Q: How can a small protein cover a patch of leucines and phenylalanines while also suiting the arginines around it? That is the problem posed by this site on a putative LRR receptor-like serine/threonine-protein kinase from Prunus yedoensis var. nudiflora.

The target sequence is: MEFLGIVCGHQHKRVTVLDLQSRQLKGRLSPHIGNLSFVRTLHLQNNSFSSNIPQEIGHLFRLRKLDLGNSFFSGDIPVNISLCSSLEYLGLVGNNLSGKLPAEIGSLSMLQVLYARTI

The starting 69-residue minibinder is: MSREARERVRIEPAFTREADRQGVDWDDEGEVISDFRAWLRRRGRDISARVAARHLSALIRAAIFDEDQ

Backbone model:
């Protein structure tokens, strides 16, 4: 039984872990991502996304690991990432993000790893 | 119109809230599928576990990205 059609259906797959790294994905990361409130790990690194990071990411209150690195994400880092109070890992490097890291990120007491581009 | 209907076939937040209230183990895909089937049955849709799993996978995928068409 396969939840992730992109990732081969092996035993031990969990709906809470969405590993779609290096899949040549392109286009827009959908704001509907916020409807997947059960997700704990969202690995989307090494793709070709070319949109803003949607503020609806903040709806993922169970999220522990978010990696959006090495794509073409643009615009500001959404302040709503600070709503992911269980976040332990945030990877944003290798994109075209602008602006500064939101000060609200400092409220993420579980955050252990933060990779962000400062340009 | 049919495009708007397809966009409405994404993961319904009500399902995730109901599953949480029932104490689903989100790391147990069989339990998640069973809860999803029960949720659909309450809305008049009675489908097999295999069909439900495919439907849920499609909804998850559609919630993640829009491909340039």
């Amino acid at each position: 039984m396969e939840f992730l059609g992109i990732v081969c259906g092996h035993q031990h797959k969990r709906v809470t872990v969405l590993d779609l790294q290096s899949r040549q994905l392109k286009g827009r990361l959908s704001p509907h991502i916020g409807n997947l409130s059960f997700v704990r790990t969202l690995h989307l690194q090494n793709n070709s996304f070319s949109s803003n990071i949607p503020q609806e990411i903040g709806h993922l209150f169970r999220l522990r690991k978010l990696d959006l690195g090495n794509s073409f994400f643009s615009g500001d880092i959404p302040v709503n990432i600070s709503l992911c109070s269980s976040l332990e890992y945030l990877g944003l490097v290798g994109n075209n993000l602008s602006g500064k890291l939101p000060a609200e990120i400092g409220s993420l007491s579980m955050l252990q790893v933060l990779y962000a581009r400062t340009i | 119109m049919s495009r708007e209907a397809r966009e409405r076939v994404r993961i319904e937040p009500a399902f995730t809230r109901e599953a949480d209230r029932q104490g689903v183990d989100w790391d147990d895909e069989g339990e998640v599928i069973s809860d999803f089937r029960a949720w659909l049955r309450r809305r008049g849709r009675d489908i097999s576990a295999r069909v439900a799993a495919r439907h849920l996978s499609a909804l998850i995928r559609a919630a993640i990205f829009d491909e340039d068409q």

A: In general, nonpolar surfaces need a close fit, while charged groups need water or polar partners. The structures and binding verdicts here all come from computation, not measurement.

Q: Quick sanity check on binder Ile60 to Leu with Ala62 to Leu: predicted gain, loss, or wash?

A: A large loss. In the binder's third helix, Ile60 rests against target Leu18, Leu36 and Phe38, while Ala62 only grazes target Ser30. The variant has no reliable placement on the target. Different branching at 60 or extra bulk at 62 could spoil the fit, but the trial cannot separate them.

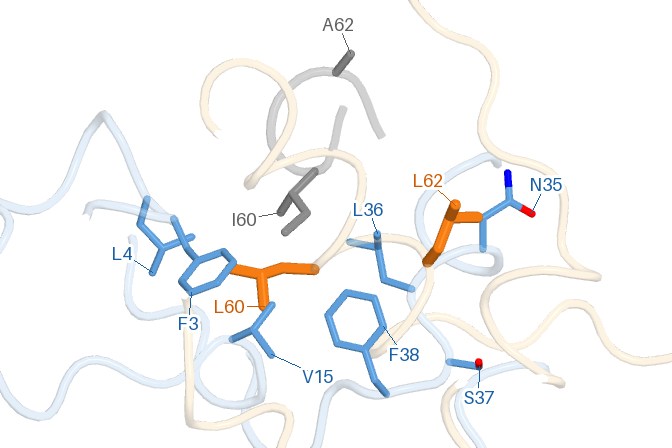
Ile60 to Leu and Ala62 to Leu, overlaid on the earlier pose near target Leu36 and Phe38, with old side chains gray, new ones orange and target residues blue. These views use one predicted model apiece and draw its polar contacts as dashes; only those that persist from model to model count as bonds in the text.

Q: Assume Asp27 to Asn and Ile64 to Ala are introduced. Is binding predicted to drop?

A: Yes, it is predicted to drop sharply. Binder Asp27, in a loop, forms salt bridges with target Arg14 and Arg40 and a hydrogen bond with target Thr16. Binder Ile64, in the third helix, lies against target Leu20 and Ile33. No convincing complex emerges, and either the lost charge or the smaller nonpolar side chain could be responsible.

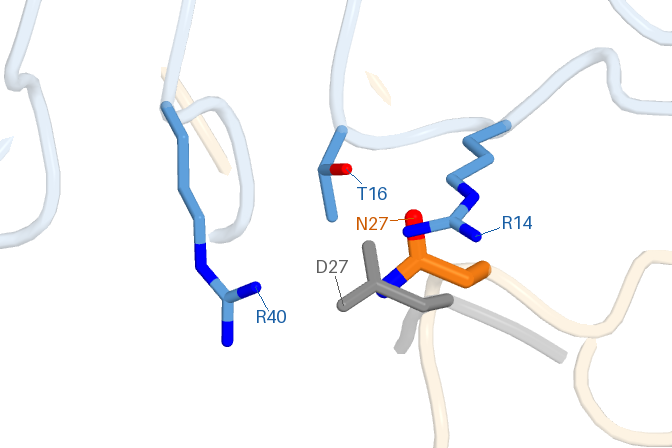
Asp27 to Asn, overlaid on the earlier pose beside target Arg14, Thr16 and Arg40.

Q: Is the binder predicted to bind better with Asp27 to Trp alone?

A: No, far worse, with no dependable bound arrangement. A large neutral ring cannot replace those salt bridges, which suggests that this arginine-lined spot prefers a small acidic side chain.

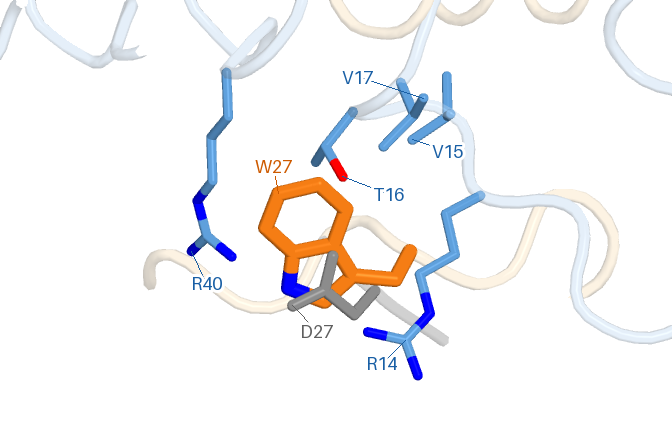
Asp27 to Trp, overlaid on the earlier pose near target Arg14, Thr16 and Arg40.

Q: Tell me whether the Asp66 to Tyr variant gains or loses predicted affinity.

A: It loses a great deal. Binder Asp66 follows the third helix and makes a backbone-to-backbone hydrogen bond with target Arg28. Tyrosine could make that bond too, so the contact does not explain why the variant's placement becomes uncertain. Added bulk or lost negative charge may matter.

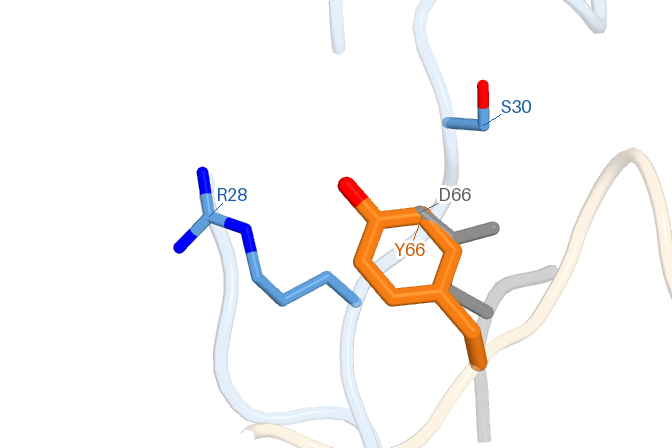
Asp66 to Tyr, with target Arg28 and Ser30.

Q: Is Glu29 to Arg an upgrade?

A: No, a steep predicted downgrade. Binder Glu29, in the second helix, only brushes target Glu2 and Lys13, yet the variant finds no clear binding position. Reversing the charge near a lysine might be unfavorable, though such light contacts are thin evidence.

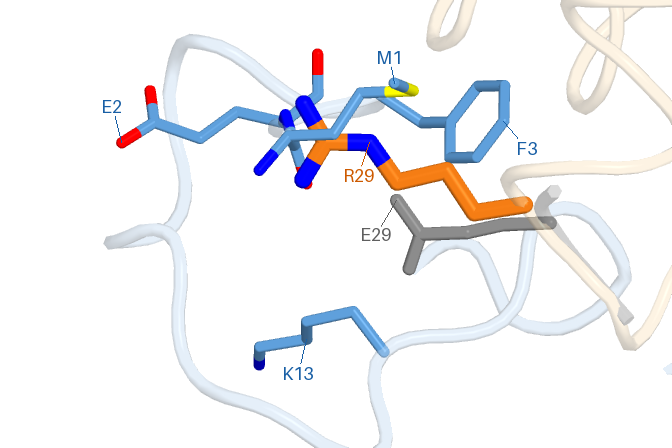
Glu29 to Arg, overlaid on the earlier pose near target Glu2 and Lys13.

Q: Quick check on Trp26 to Val with Ala53 to Ser: gain, loss, or wash?

A: A large predicted loss, so the start remains the best design so far. The binder's loop residue Trp26 leans on target Phe38, while Ala53 in its third helix hardly reaches target Glu2. The variant cannot be placed with confidence. Valine may be too short to replace the aromatic contact, but serine's share is unknown.

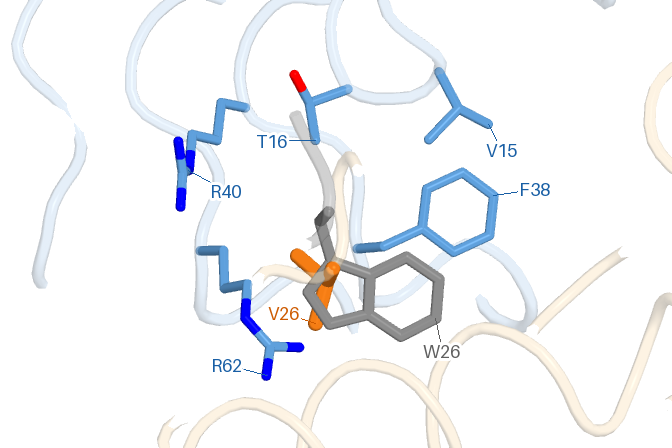
Trp26 to Val, overlaid on the earlier pose near target Val15 and Phe38.

Q: Assume Ser57 to Ala and Phe65 to Tyr go in. Is binding predicted to drop?

A: No, it is predicted to rise greatly, and both substitutions carry forward. In the binder's third helix, Ala57 keeps serine's contact with target Phe3 and adds Leu4. In the following loop, Tyr65 keeps phenylalanine's contacts with target Leu25 and Phe49 and adds Leu29. Alanine plausibly suits nonpolar neighbors better than serine does, and tyrosine preserves the aromatic ring, but neither can take the credit alone.

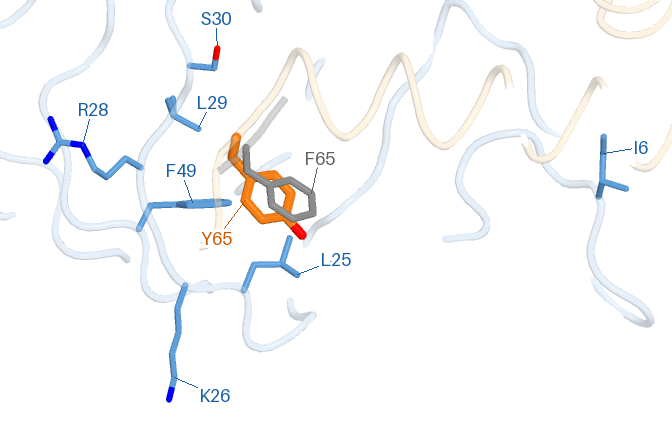
Phe65 to Tyr, with target Leu25, Leu29 and Phe49.

Q: Does that new design bind better with Glu29 to Met and Glu67 to Pro?

A: No, predicted binding is far worse. In the best design so far, binder Glu29 lies against target Ile6, and the binder's loop residue Glu67 skims target Lys26 and Gly27. The variant yields no trustworthy complex. Methionine removes a charge and proline restricts the backbone, so either could be at fault.

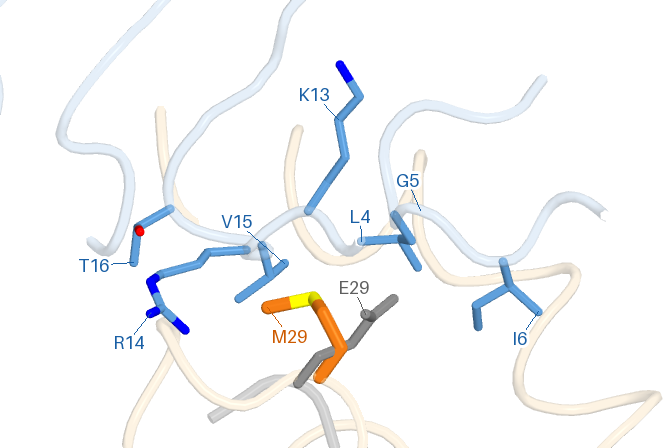
Glu29 to Met, overlaid on the earlier pose near target Ile6 and Lys13.

Q: Tell me whether pairing Glu12 to Val with Glu29 to Met gains or loses affinity.

A: It loses heavily in the prediction. Binder Glu12, in the first helix, makes only glancing contact with target Asn35, Leu36 and Phe38, and the variant's position is unresolved. Met29 is common to this loss and the previous one, which casts suspicion on it without isolating it.

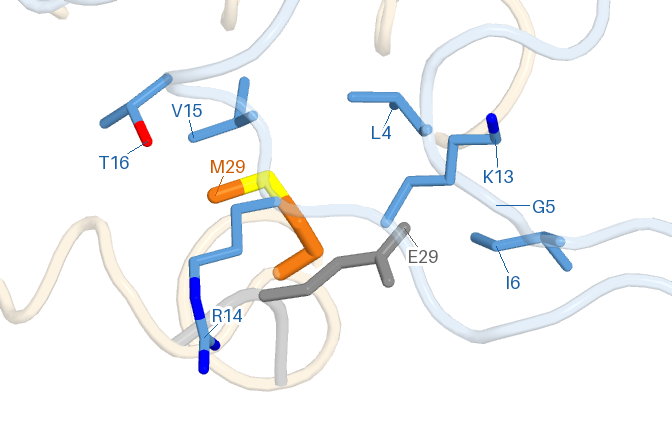
Glu29 to Met, overlaid on the earlier pose beside target Ile6, Lys13 and Arg14.

Q: Is Glu12 to Met with Asp20 to Glu an upgrade?

A: Yes, a predicted upgrade, and both substitutions are kept. Binder Met12 settles against target Leu36 and Phe38, which glutamate scarcely reaches, and a flexible nonpolar chain plausibly suits that surface. Farther along the first helix, Glu20 retains aspartate's salt bridge with target Arg62. This trial alone cannot divide the credit.

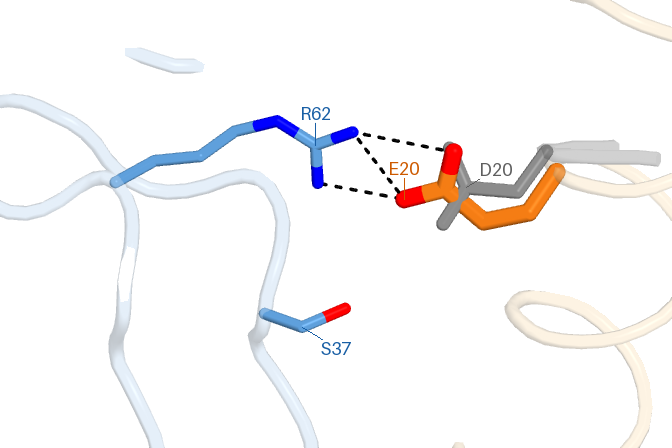
Asp20 to Glu, with target Ser37 and Arg62.

Q: Quick sanity check on Asp66 to Glu with Glu67 to Pro: gain, loss, or wash?

A: A predicted wash, so neither is adopted. Binder Glu66 keeps the backbone hydrogen bond to target Arg28, and Pro67 stays at the fringe of target Lys26 and Gly27. Binder Asp68 gains contact with that lysine, to no evident benefit. Proline's tolerance here points further toward Met29 as the earlier problem.

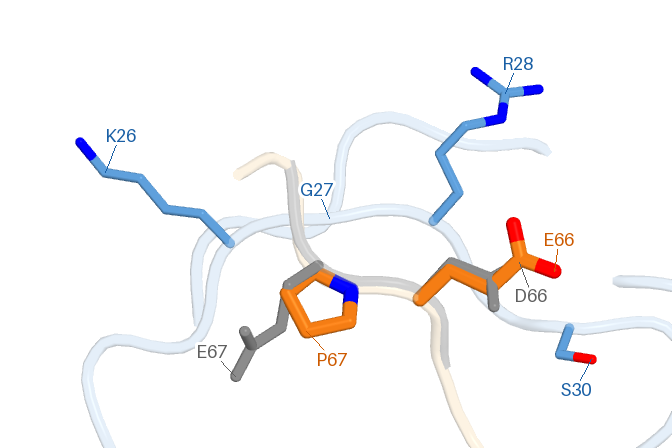
Asp66 to Glu and Glu67 to Pro, with target Lys26, Gly27 and Arg28.

Q: Suppose Glu29 to Asp and Ala63 to Lys are introduced. Is binding predicted to drop?

A: Yes, steeply. In the best design so far, binder Glu29 rests on target Lys13. Binder Ala63, in the third helix, sits against target His32 and Leu36 and shares a backbone hydrogen bond with target Ile33. The variant has no credible bound position. Lysine may crowd that close approach, although shortening residue 29 could also hurt.

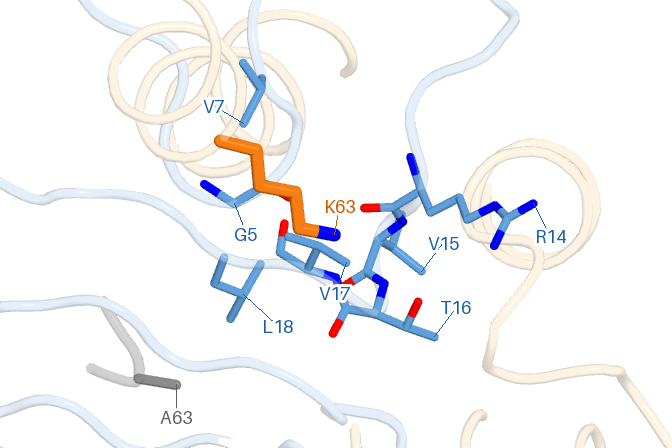
Ala63 to Lys, overlaid on the earlier pose, with target Val7, Val15 and Leu18.

Q: Does the binder bind better with Glu20 to Ile and Ile60 to Ser?

A: No, it is predicted to bind far worse, and its placement is unreliable. Isoleucine at 20 cannot form the salt bridge to target Arg62, while serine at 60 offers a small polar group to target Leu18, Leu36 and Phe38. Either mismatch could account for the loss.

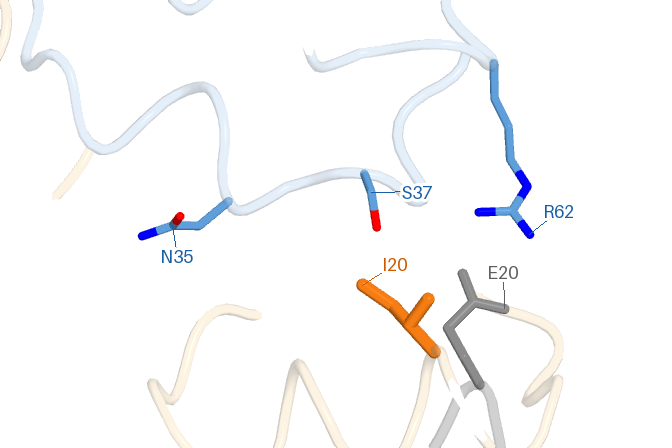
Glu20 to Ile, overlaid on the earlier pose near target Ser37 and Arg62.

Q: Tell me whether reverting Glu20 to Asp gains or loses affinity.

A: Neither; predicted affinity is about the same, and Glu20 stays. Both acids reach target Arg62, so length seems unimportant here. Because this variant retains binder Met12, it also indicates that methionine supplies the gain in their paired trial.

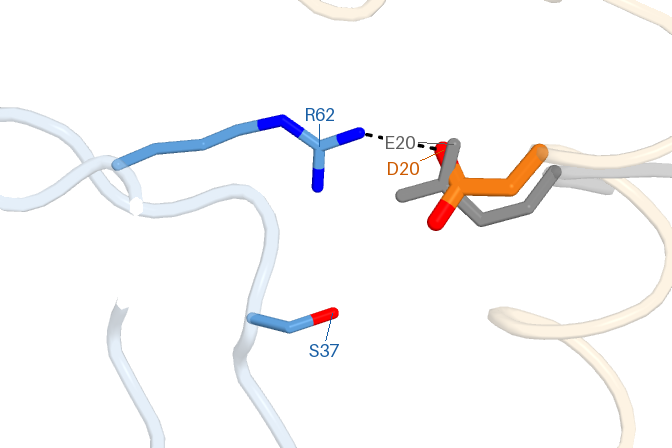
Glu20 to Asp, with target Ser37 and Arg62.

Q: Is Asp27 to Gln with Glu29 to Tyr an upgrade?

A: No, a major predicted downgrade. In the best design so far, binder Asp27 touches target Arg14, hydrogen-bonds to Thr16 and forms a salt bridge with Arg40, while binder Glu29 meets target Lys13. The variant gives no well-defined complex. Removing both acids beside this basic patch is a plausible cause, as is the added bulk.

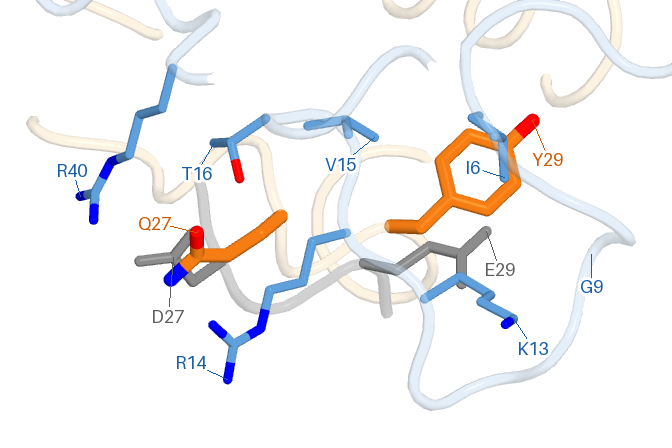
Asp27 to Gln and Glu29 to Tyr, overlaid on the earlier pose near target Lys13, Arg14 and Arg40.

Q: Quick check on Asp66 to Glu by itself: gain, loss, or wash?

A: A predicted wash, so Asp66 stays. Glutamate preserves the backbone bond and adds a salt bridge with target Arg28, while binder Trp26 picks up target Val15. The bridge may bring little because water competes for charged groups.

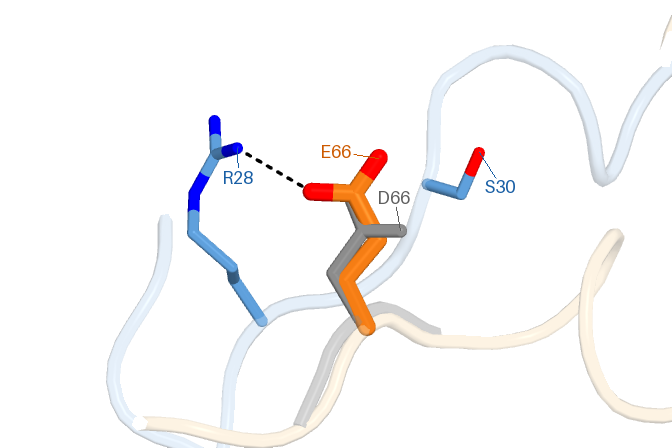
Asp66 to Glu, with target Arg28 and Ser30.

Q: Assume Pro13 to Gly is introduced. Is binding predicted to drop?

A: No, it is predicted to rise, and the substitution is kept. In the binder's first helix, Pro13 presses on target Asn35, which glycine only grazes. Binder Thr16 gains contact with target Phe38, while binder Asp27, Ile60 and Ala63 lose their packing against target Arg14, Leu36 and His32, respectively. Removing proline may let the helix settle differently, but these mixed changes do not clearly explain the gain.

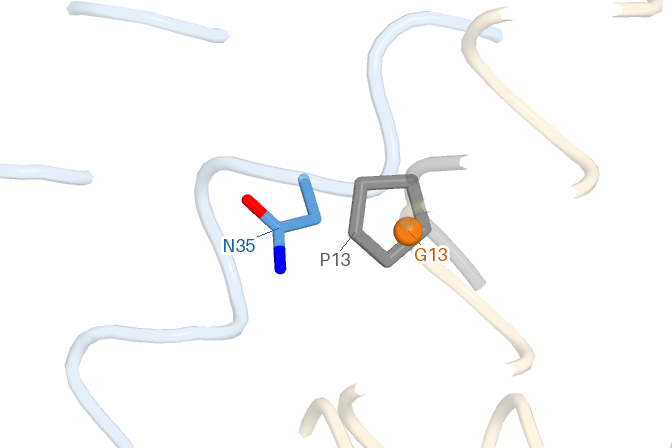
Pro13 to Gly, with target Asn35.

Q: Which design is best overall?

A: The one carrying Glu12 to Met, Pro13 to Gly, Asp20 to Glu, Ser57 to Ala and Phe65 to Tyr. It is predicted to bind far better than the start, with a confidently modelled interface.

Its sequence is: MSREARERVRIMGAFTREAERQGVDWDDEGEVISDFRAWLRRRGRDISARVAARHLAALIRAAIYDEDQ

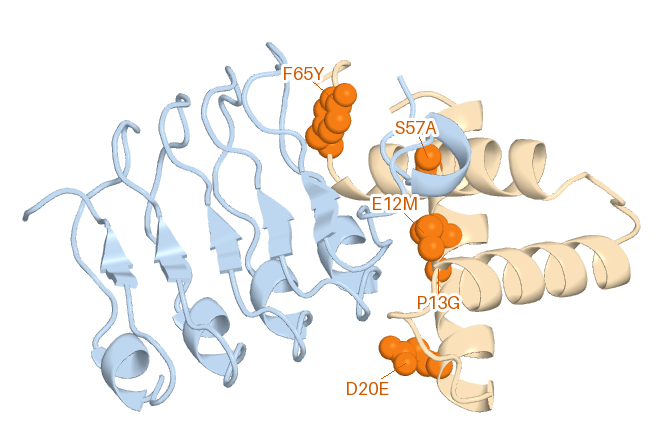
The whole final complex, with the target pale blue, the binder pale orange and side chains that differ from the start as orange spheres.

Q: What does this target want from a binder?

A: The predictions favor close nonpolar coverage. Binder Met12, Trp26 and Ile60 gather around target Phe38, and binder Ala63 and Ile64 meet target Leu36. Small Ala57 against target Phe3 and aromatic Tyr65 against target Leu25, Leu29 and Phe49 are favored as a pair, and glycine is preferred to proline at binder position 13.

They also favor acids facing the arginines: binder Asp27 for target Arg40, and either Asp or Glu at binder position 20 for target Arg62. Binder residues 63, 64 and 66 supply backbone hydrogen bonds, with either acid acceptable at 66.

The clearest things to avoid in the binder are Trp at 27, Arg at 29 and Tyr at 66. Every variant replacing Glu29 fares badly, as do those changing Trp26, Ile60, Ala63 or Ile64, though most of that evidence comes from paired substitutions whose individual effects remain uncertain.